# Interface edits in a minibinder against a clostridial LpdD-like protein

The starting design was a 70-residue minibinder that set one strand and one helix against an LpdD-like chaperone-like domain-containing protein from Clostridia. The target sequence may represent a single domain of that protein. All structures and binding effects described here were computed, and none was measured.

Target sequence: MAGDMIFERELSFSRLTVRLERLGGDWAVLLSGGHSPHIGCTVLAVPRPSLTGDGSLSVTSSVLNVTGHKDERLCRFLAETVCRKKNAVTVCCGGFHEDGITEAQIREVIMAVEEIGGSV

Starting design: REFESKDEFMEYAKNNDDLRELFSQHGIDIDDVELLHIEYDEDLGEYELHLRMKDGIEVTLFFDFDPSNQ

Folding the sequences together gives this model.
């Protein structure tokens, strides 16, 4: 489809994938990774003028969780980042699931997602 | 700012046009939702609301807001 983008990052223990698909003026984002991929979270991000009164662009988001809170932070970051950069309604769903994940591995996942956010 | 209670926040929000619109944009009926928990992050300037919808679905809403700027 026109406007589709796929970002893949190899981690020391797994692979992380972020797919972006354009839906007219809006975006859909799918996060996946780990040995037992799942949907742990869905985030709707909506751009609007900041309610702090400075007139800047802001993003509001609503989150529906299926499992743990860790997917929420990743999906929120992606939905909000794409929403802000594209100034467009964005949904992100998915998650990263690895049984027994260590703190160092969690940091690898976070860094990969943040690097992808910088690339969109 | 931090509100004194969940009830204080909801009373304020129900009477604020910007917050009503914000809830509506996310498909939330502010007059028919329960606020389970509210947090404010001073570093981000961000509110985090944990809401229970009429049908029992729980949603978390994140936004920036300045009550002094009505």

The binder's third strand paired with a target strand, with backbone hydrogen bonds from binder Thr60 to target Val63 and from binder Phe62 to target Ser61. On the binder's second helix, His26 rested against target Leu44, Val46 and Thr60 through Ser62, while binder Glu21 and Gln25 engaged target Arg48. Binder Glu46 formed a salt bridge with Arg76 on a target helix. The binder's C-terminal tail ran beside the target loop carrying Leu51 and Thr52.

Each design was made from, and compared with, the best one so far, called the template. The starting design was the first template.

## The paired strand

The first design carried glutamine in place of Phe62, a binder residue that lay against target Val63, Glu72 and Arg76. It was strongly disfavored by the calculation. Glutamine kept the backbone bond to target Ser61, added another hydrogen bond to it and still touched Arg76, but no longer met Val63 or Glu72. The new bond probably could not replace a ring covering the valine and the nonpolar stems of the charged side chains.

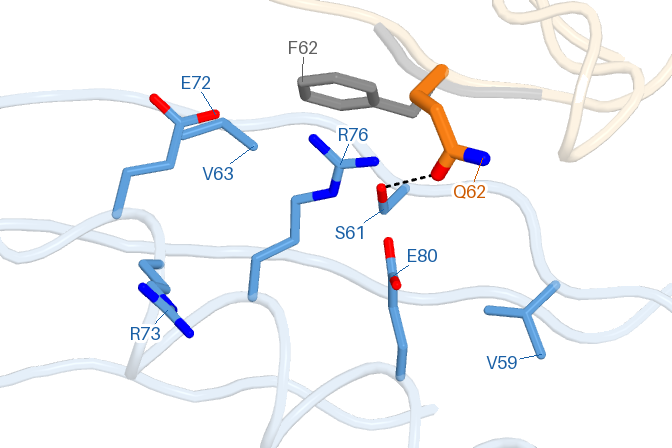
Glutamine (orange) in place of binder Phe62 (gray), with target residues in blue, including Ser61, Val63, Glu72 and Arg76. Each close-up shows one of several predicted models, with close polar atoms joined by dashes; the text goes by what most predictions agree on, which may be fewer bonds.

The next edit put alanine in place of Thr60, whose contact was its backbone bond to target Val63. This was predicted to be harmless. The bond persisted, although binder Phe62 lost contact with target Glu72, and the threonine side chain appeared to have contributed little.

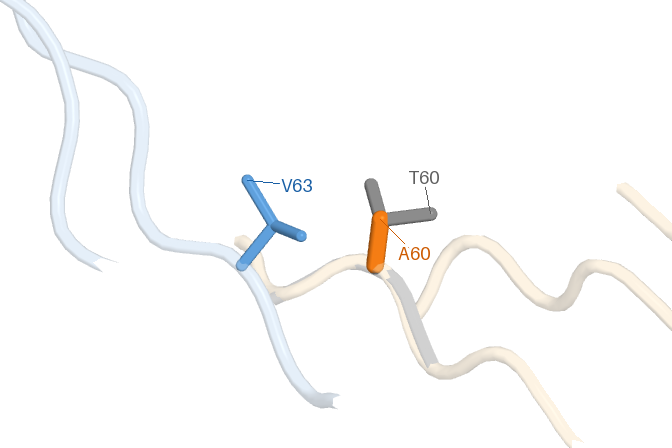
Alanine in place of binder Thr60, with target Val63.

Proline in place of Thr60 altered the same strand position opposite target Val63. This design ranked lower. Proline touched Val63 and retained a backbone bond to it, but the neighboring binder Val59 lost its contacts with target Ser62 and Leu64. Since alanine was tolerated, the likely cause was proline's constrained backbone and missing amide hydrogen, which suit the middle of a strand poorly.

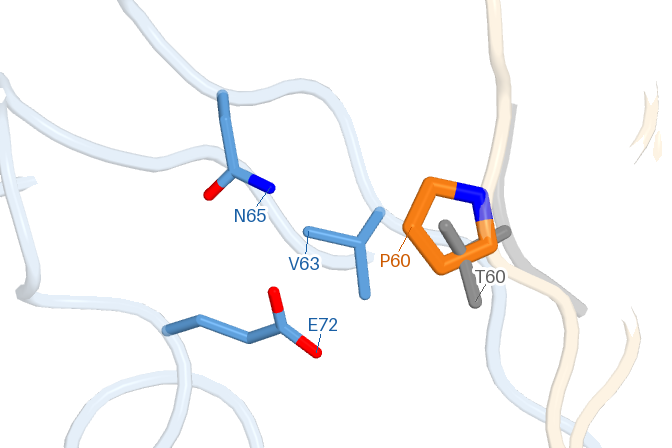
Proline in place of binder Thr60, with target Val63, Asn65 and Glu72.

Earlier in the same binder strand, phenylalanine was placed at Ile57, which had only grazed target Leu64. The result was a predicted loss. The larger ring made no lasting contact with the target. It may have fitted the binder's own fold less well, though the contacts did not establish this.

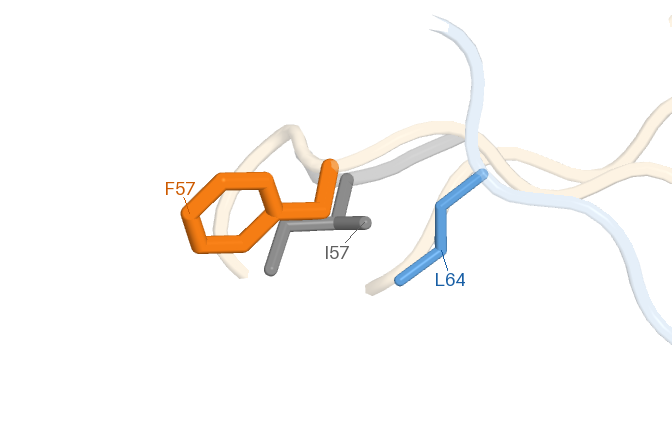
Phenylalanine in place of binder Ile57, with target Leu64.

## The target's Leu51 loop and its surroundings

In the binder's tail, alanine in place of Asp66 changed a residue that touched target Thr52 and shared a backbone hydrogen bond with target Leu51. The design was inferior by the score. Alanine kept neither interaction, suggesting that the side chain here helped hold the tail against the loop.

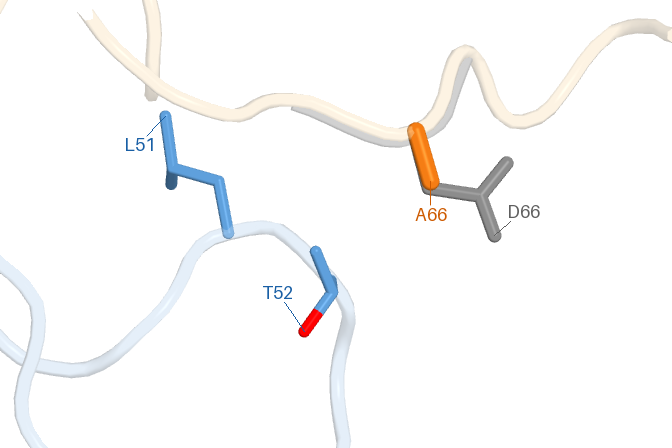
Alanine in place of binder Asp66, with target Leu51 and Thr52.

One design combined asparagine in place of Leu61, lysine in place of Phe62 and glycine in place of Asp66. Binder Leu61 had touched target Ser62, Phe62 had covered the patch around target Val63, and Asp66 had held the target loop. A large predicted loss followed, and the binder could not be placed reliably. Removing adjacent hydrophobic side chains and bringing a positive charge toward target Arg76 were plausible causes, but the edits' effects could not be separated.

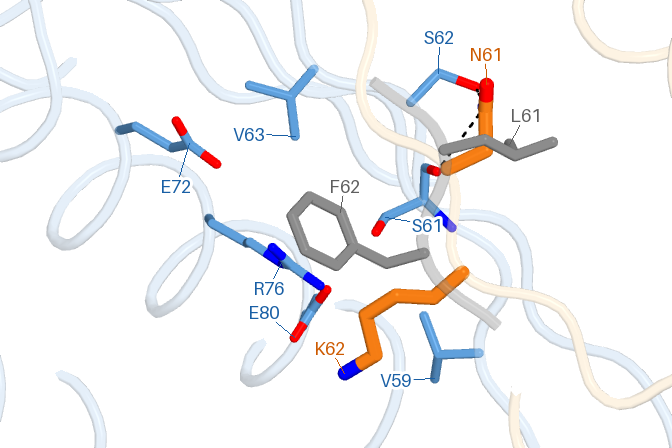
Lysine in place of binder Phe62 and asparagine in place of Leu61, with target Ser61, Ser62, Val63, Glu72 and Arg76.

Arginine in place of Leu19 changed a residue of the binder's second helix that had only marginal contact with target Leu51. It was predicted to be very harmful, and no well-defined binding arrangement emerged. So faint a contact hardly explained the loss. The leucine may instead have anchored the helix within the binder, a role ill suited to a charged residue.

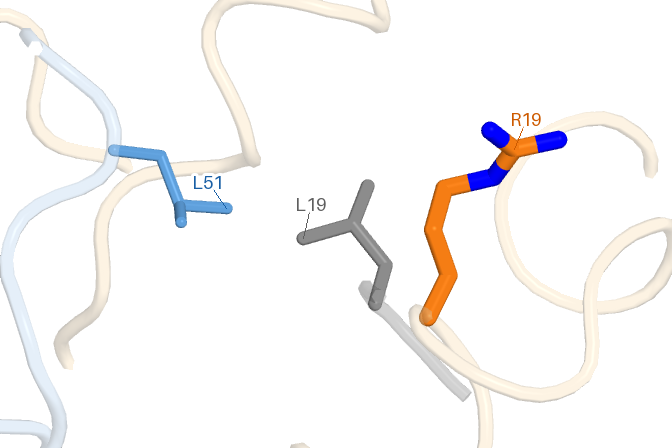
Arginine in place of binder Leu19, with target Leu51.

Another design had histidine in place of Glu46, asparagine in place of Asp64 and tryptophan in place of Phe65. Binder Glu46 had paired with target Arg76 while lying near the like-charged Glu80. Binder Asp64 had hydrogen-bonded to target Ser50 and Ser58 and touched Thr52, and binder Phe65 had leaned on target Leu51. The calculation disfavored the combination. The binder shifted, leaving His46 and Asn64 just brushing target Ala2 and Trp65 without a consistent partner. Loss of the salt bridge may have contributed, although no edit was tested alone.

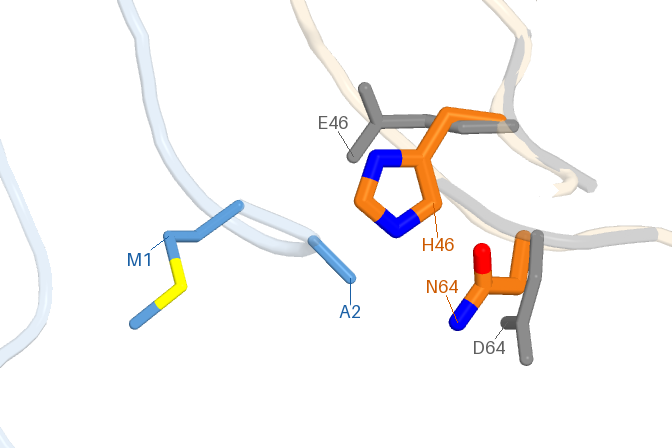
Asparagine in place of binder Asp64 and histidine in place of Glu46, with the old binder overlaid on the new pose beside target Met1 and Ala2.

## Helix, strand and tail contacts

Aspartate in place of Gln25, isoleucine in place of Thr60 and leucine in place of Asn69 were introduced together. Binder Gln25 had hydrogen-bonded to target Arg48, Thr60 had paired with target Val63, and Asn69 had scarcely reached target Thr52 and Gly53. The design ranked higher and became the template, with all three edits carried forward.

Binder Asp25 formed a salt bridge with target Arg48 and touched Val46, binder Ile60 preserved the backbone pairing, and binder Leu69 settled against target Thr52. Contacts from binder Val59 to target Ser62 and from binder Phe62 to target Glu72 lapsed. A second acid beside the arginine, a strand-favoring isoleucine and a nonpolar tail contact could each have helped, but none could be credited individually.

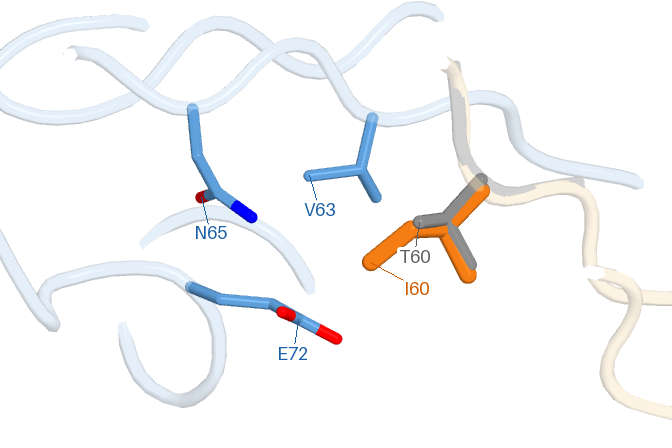
Isoleucine in place of binder Thr60, with target Val63, Asn65 and Glu72.

On this template, histidine in place of Asn16 altered a binder loop residue with no persistent target contact. The ranking was essentially unchanged, and the edit was not kept. Histidine also stayed clear of the target, as expected for a position outside the interface.

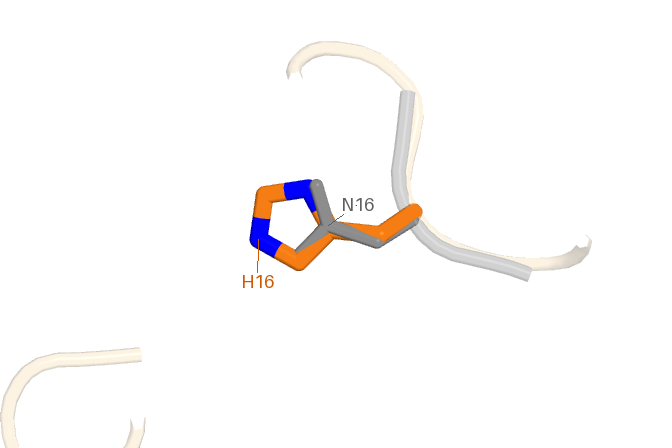
Histidine in place of binder Asn16, with no target residue near enough to be drawn.

Methionine in place of Asp66 returned to the binder residue whose backbone bonded to target Leu51. The calculation was indifferent, and the template stood. Methionine lost that bond but lay against Leu51. Binder Phe62 regained target Glu72, while binder Asp18 and Leu69 lost target Leu51 and Thr52, respectively. Unlike alanine on the earlier template, a long nonpolar side chain apparently offered another way to hold the loop.

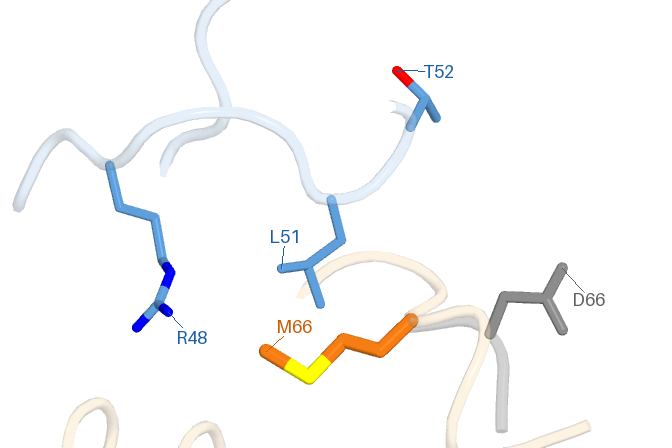
Methionine in place of binder Asp66, with target Arg48, Leu51 and Thr52.

The following design had arginine in place of Glu21, aspartate in place of Phe62 and serine in place of Leu69. These binder residues had supplied, respectively, a salt bridge to target Arg48, cover for target Val63 and Arg76, and contact with target Thr52. It ranked far lower, and its position on the target was uncertain. Repulsion from target Arg48 was a plausible contributor, as was losing the ring, which was also absent from the two earlier low-ranking designs edited at binder position 62.

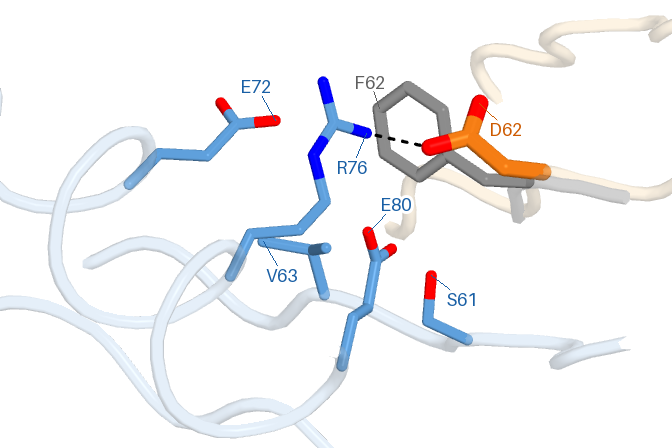
Aspartate in place of binder Phe62, with target Ser61, Val63, Glu72, Arg76 and Glu80.

Methionine in place of Phe65 exchanged the binder ring resting on target Leu51 for a flexible chain. There was no clear predicted gain or loss, so phenylalanine stayed. Methionine made the same contact, suggesting that a nonpolar partner for this leucine need not be aromatic.

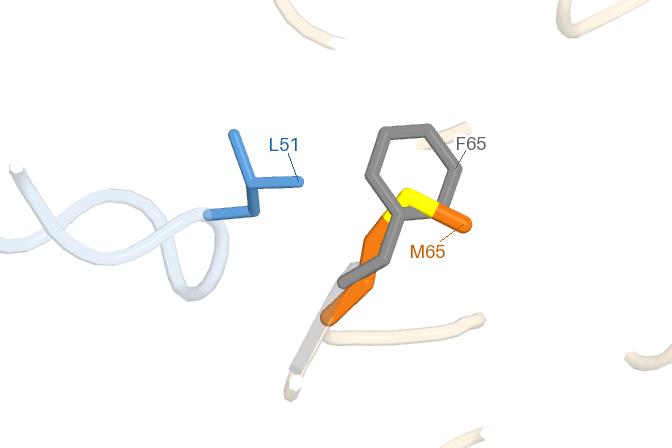
Methionine in place of binder Phe65, with target Leu51.

At the end of the binder's third strand, proline in place of Asp64 changed the residue that bonded to target Ser50 and Ser58 and touched Thr52. This design was favored by the calculation and became the template. Proline gave up the hydrogen bonds and rested against target Ser58. The contacts alone did not explain the gain. Proline may have stiffened the junction of strand and tail, or avoided the cost of partly burying a charge.

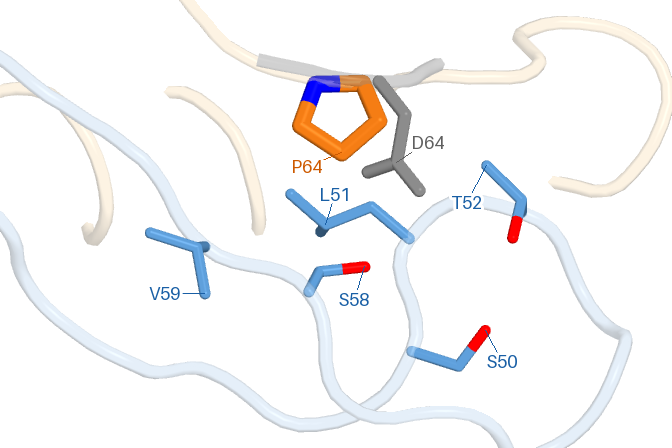
Proline in place of binder Asp64, with target Ser50, Leu51, Thr52, Ser58 and Val59.

Lysine in place of Glu4, isoleucine in place of Leu22 and glutamine in place of Pro67 came next. Of these binder residues, only Leu22 had a regular partner, target Thr60. The set was predicted to be harmless but was not carried forward. Binder Ile22 touched target Arg48 as well as Thr60, the other two edited residues remained unengaged, and binder Leu61 lost target Ser62. The small changes in packing may have offset each other.

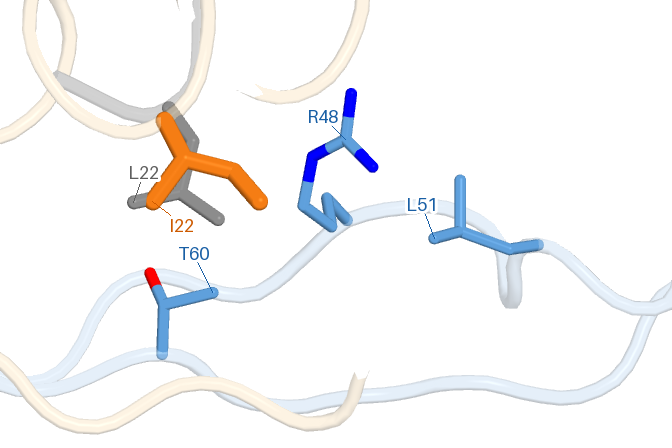
Isoleucine in place of binder Leu22, with target Arg48, Leu51 and Thr60.

## The approach to the paired strand

Proline in place of Glu58 altered a binder strand residue in light contact with target Val63 and Leu64. The design was markedly inferior by the score. Those light contacts persisted and so offered no explanation. As at binder position 60, proline probably disturbed the strand itself.

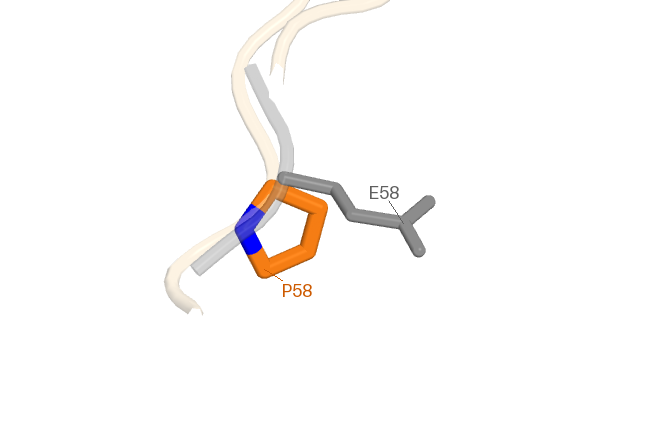
Proline in place of binder Glu58, with no target residue near enough to be drawn.

In the preceding binder loop, proline in place of Lys54 changed a residue that made no sustained contact with the target. The predicted loss was large. Proline did not engage the target either, and the only contact change was that binder Leu22 reached target Arg48. The loop may have needed a backbone shape unavailable to proline.

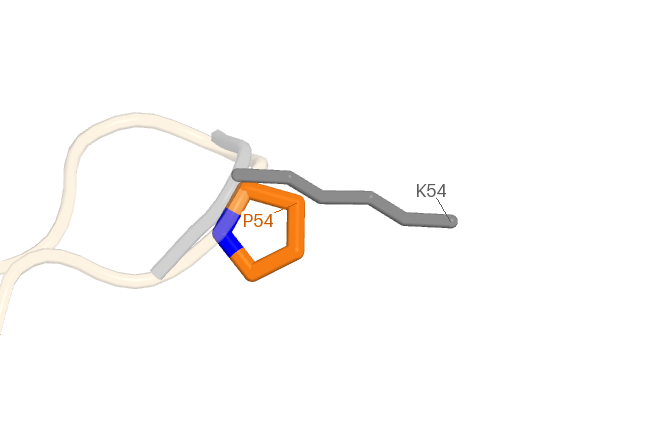
Proline in place of binder Lys54, with no target residue in drawing range.

## What the target asks of a binder

The best design overall carried aspartate in place of Gln25, isoleucine in place of Thr60, proline in place of Asp64 and leucine in place of Asn69. It ranked higher than the starting design, and its interface was predicted with confidence.

Final design: REFESKDEFMEYAKNNDDLRELFSDHGIDIDDVELLHIEYDEDLGEYELHLRMKDGIEVILFFPFDPSLQ

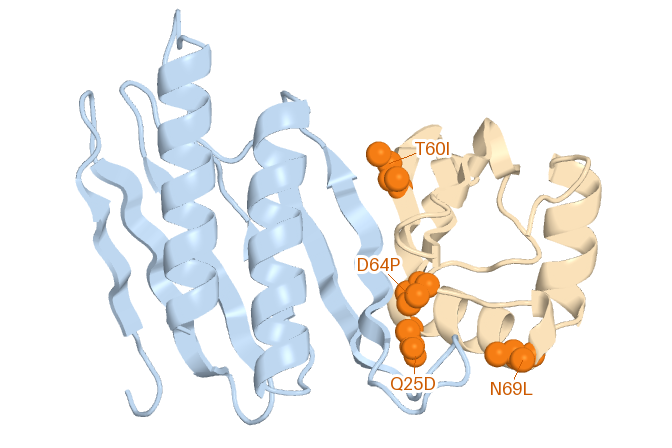
The final complex, with the target in pale blue, the binder in pale orange and the side chains that differ from the start as orange spheres.

The predictions favored a binder strand paired with target Ser61 and Val63, with phenylalanine at binder position 62 covering target Val63 and Arg76. The best design set acids at binder positions 21 and 25 against target Arg48, and another at position 46 against target Arg76. Binder His26 remained in broad contact with the target's strands, although it was never varied. Near the target loop, the predictions favored proline at binder position 64 and accepted phenylalanine or methionine at 65 and aspartate or methionine at 66. Binder Asp25, Ile60 and Leu69 were supported only as a group.

The calculation argued against polar or charged residues at binder position 62, alanine at 66, phenylalanine at 57 and arginine at 19. It also disfavored proline at binder positions 54, 58 and 60, ahead of or within the paired strand. Several of these residues had little or no contact with the target, which suggested that predicted binding depended on preserving the binder's fold as well as its contact surface.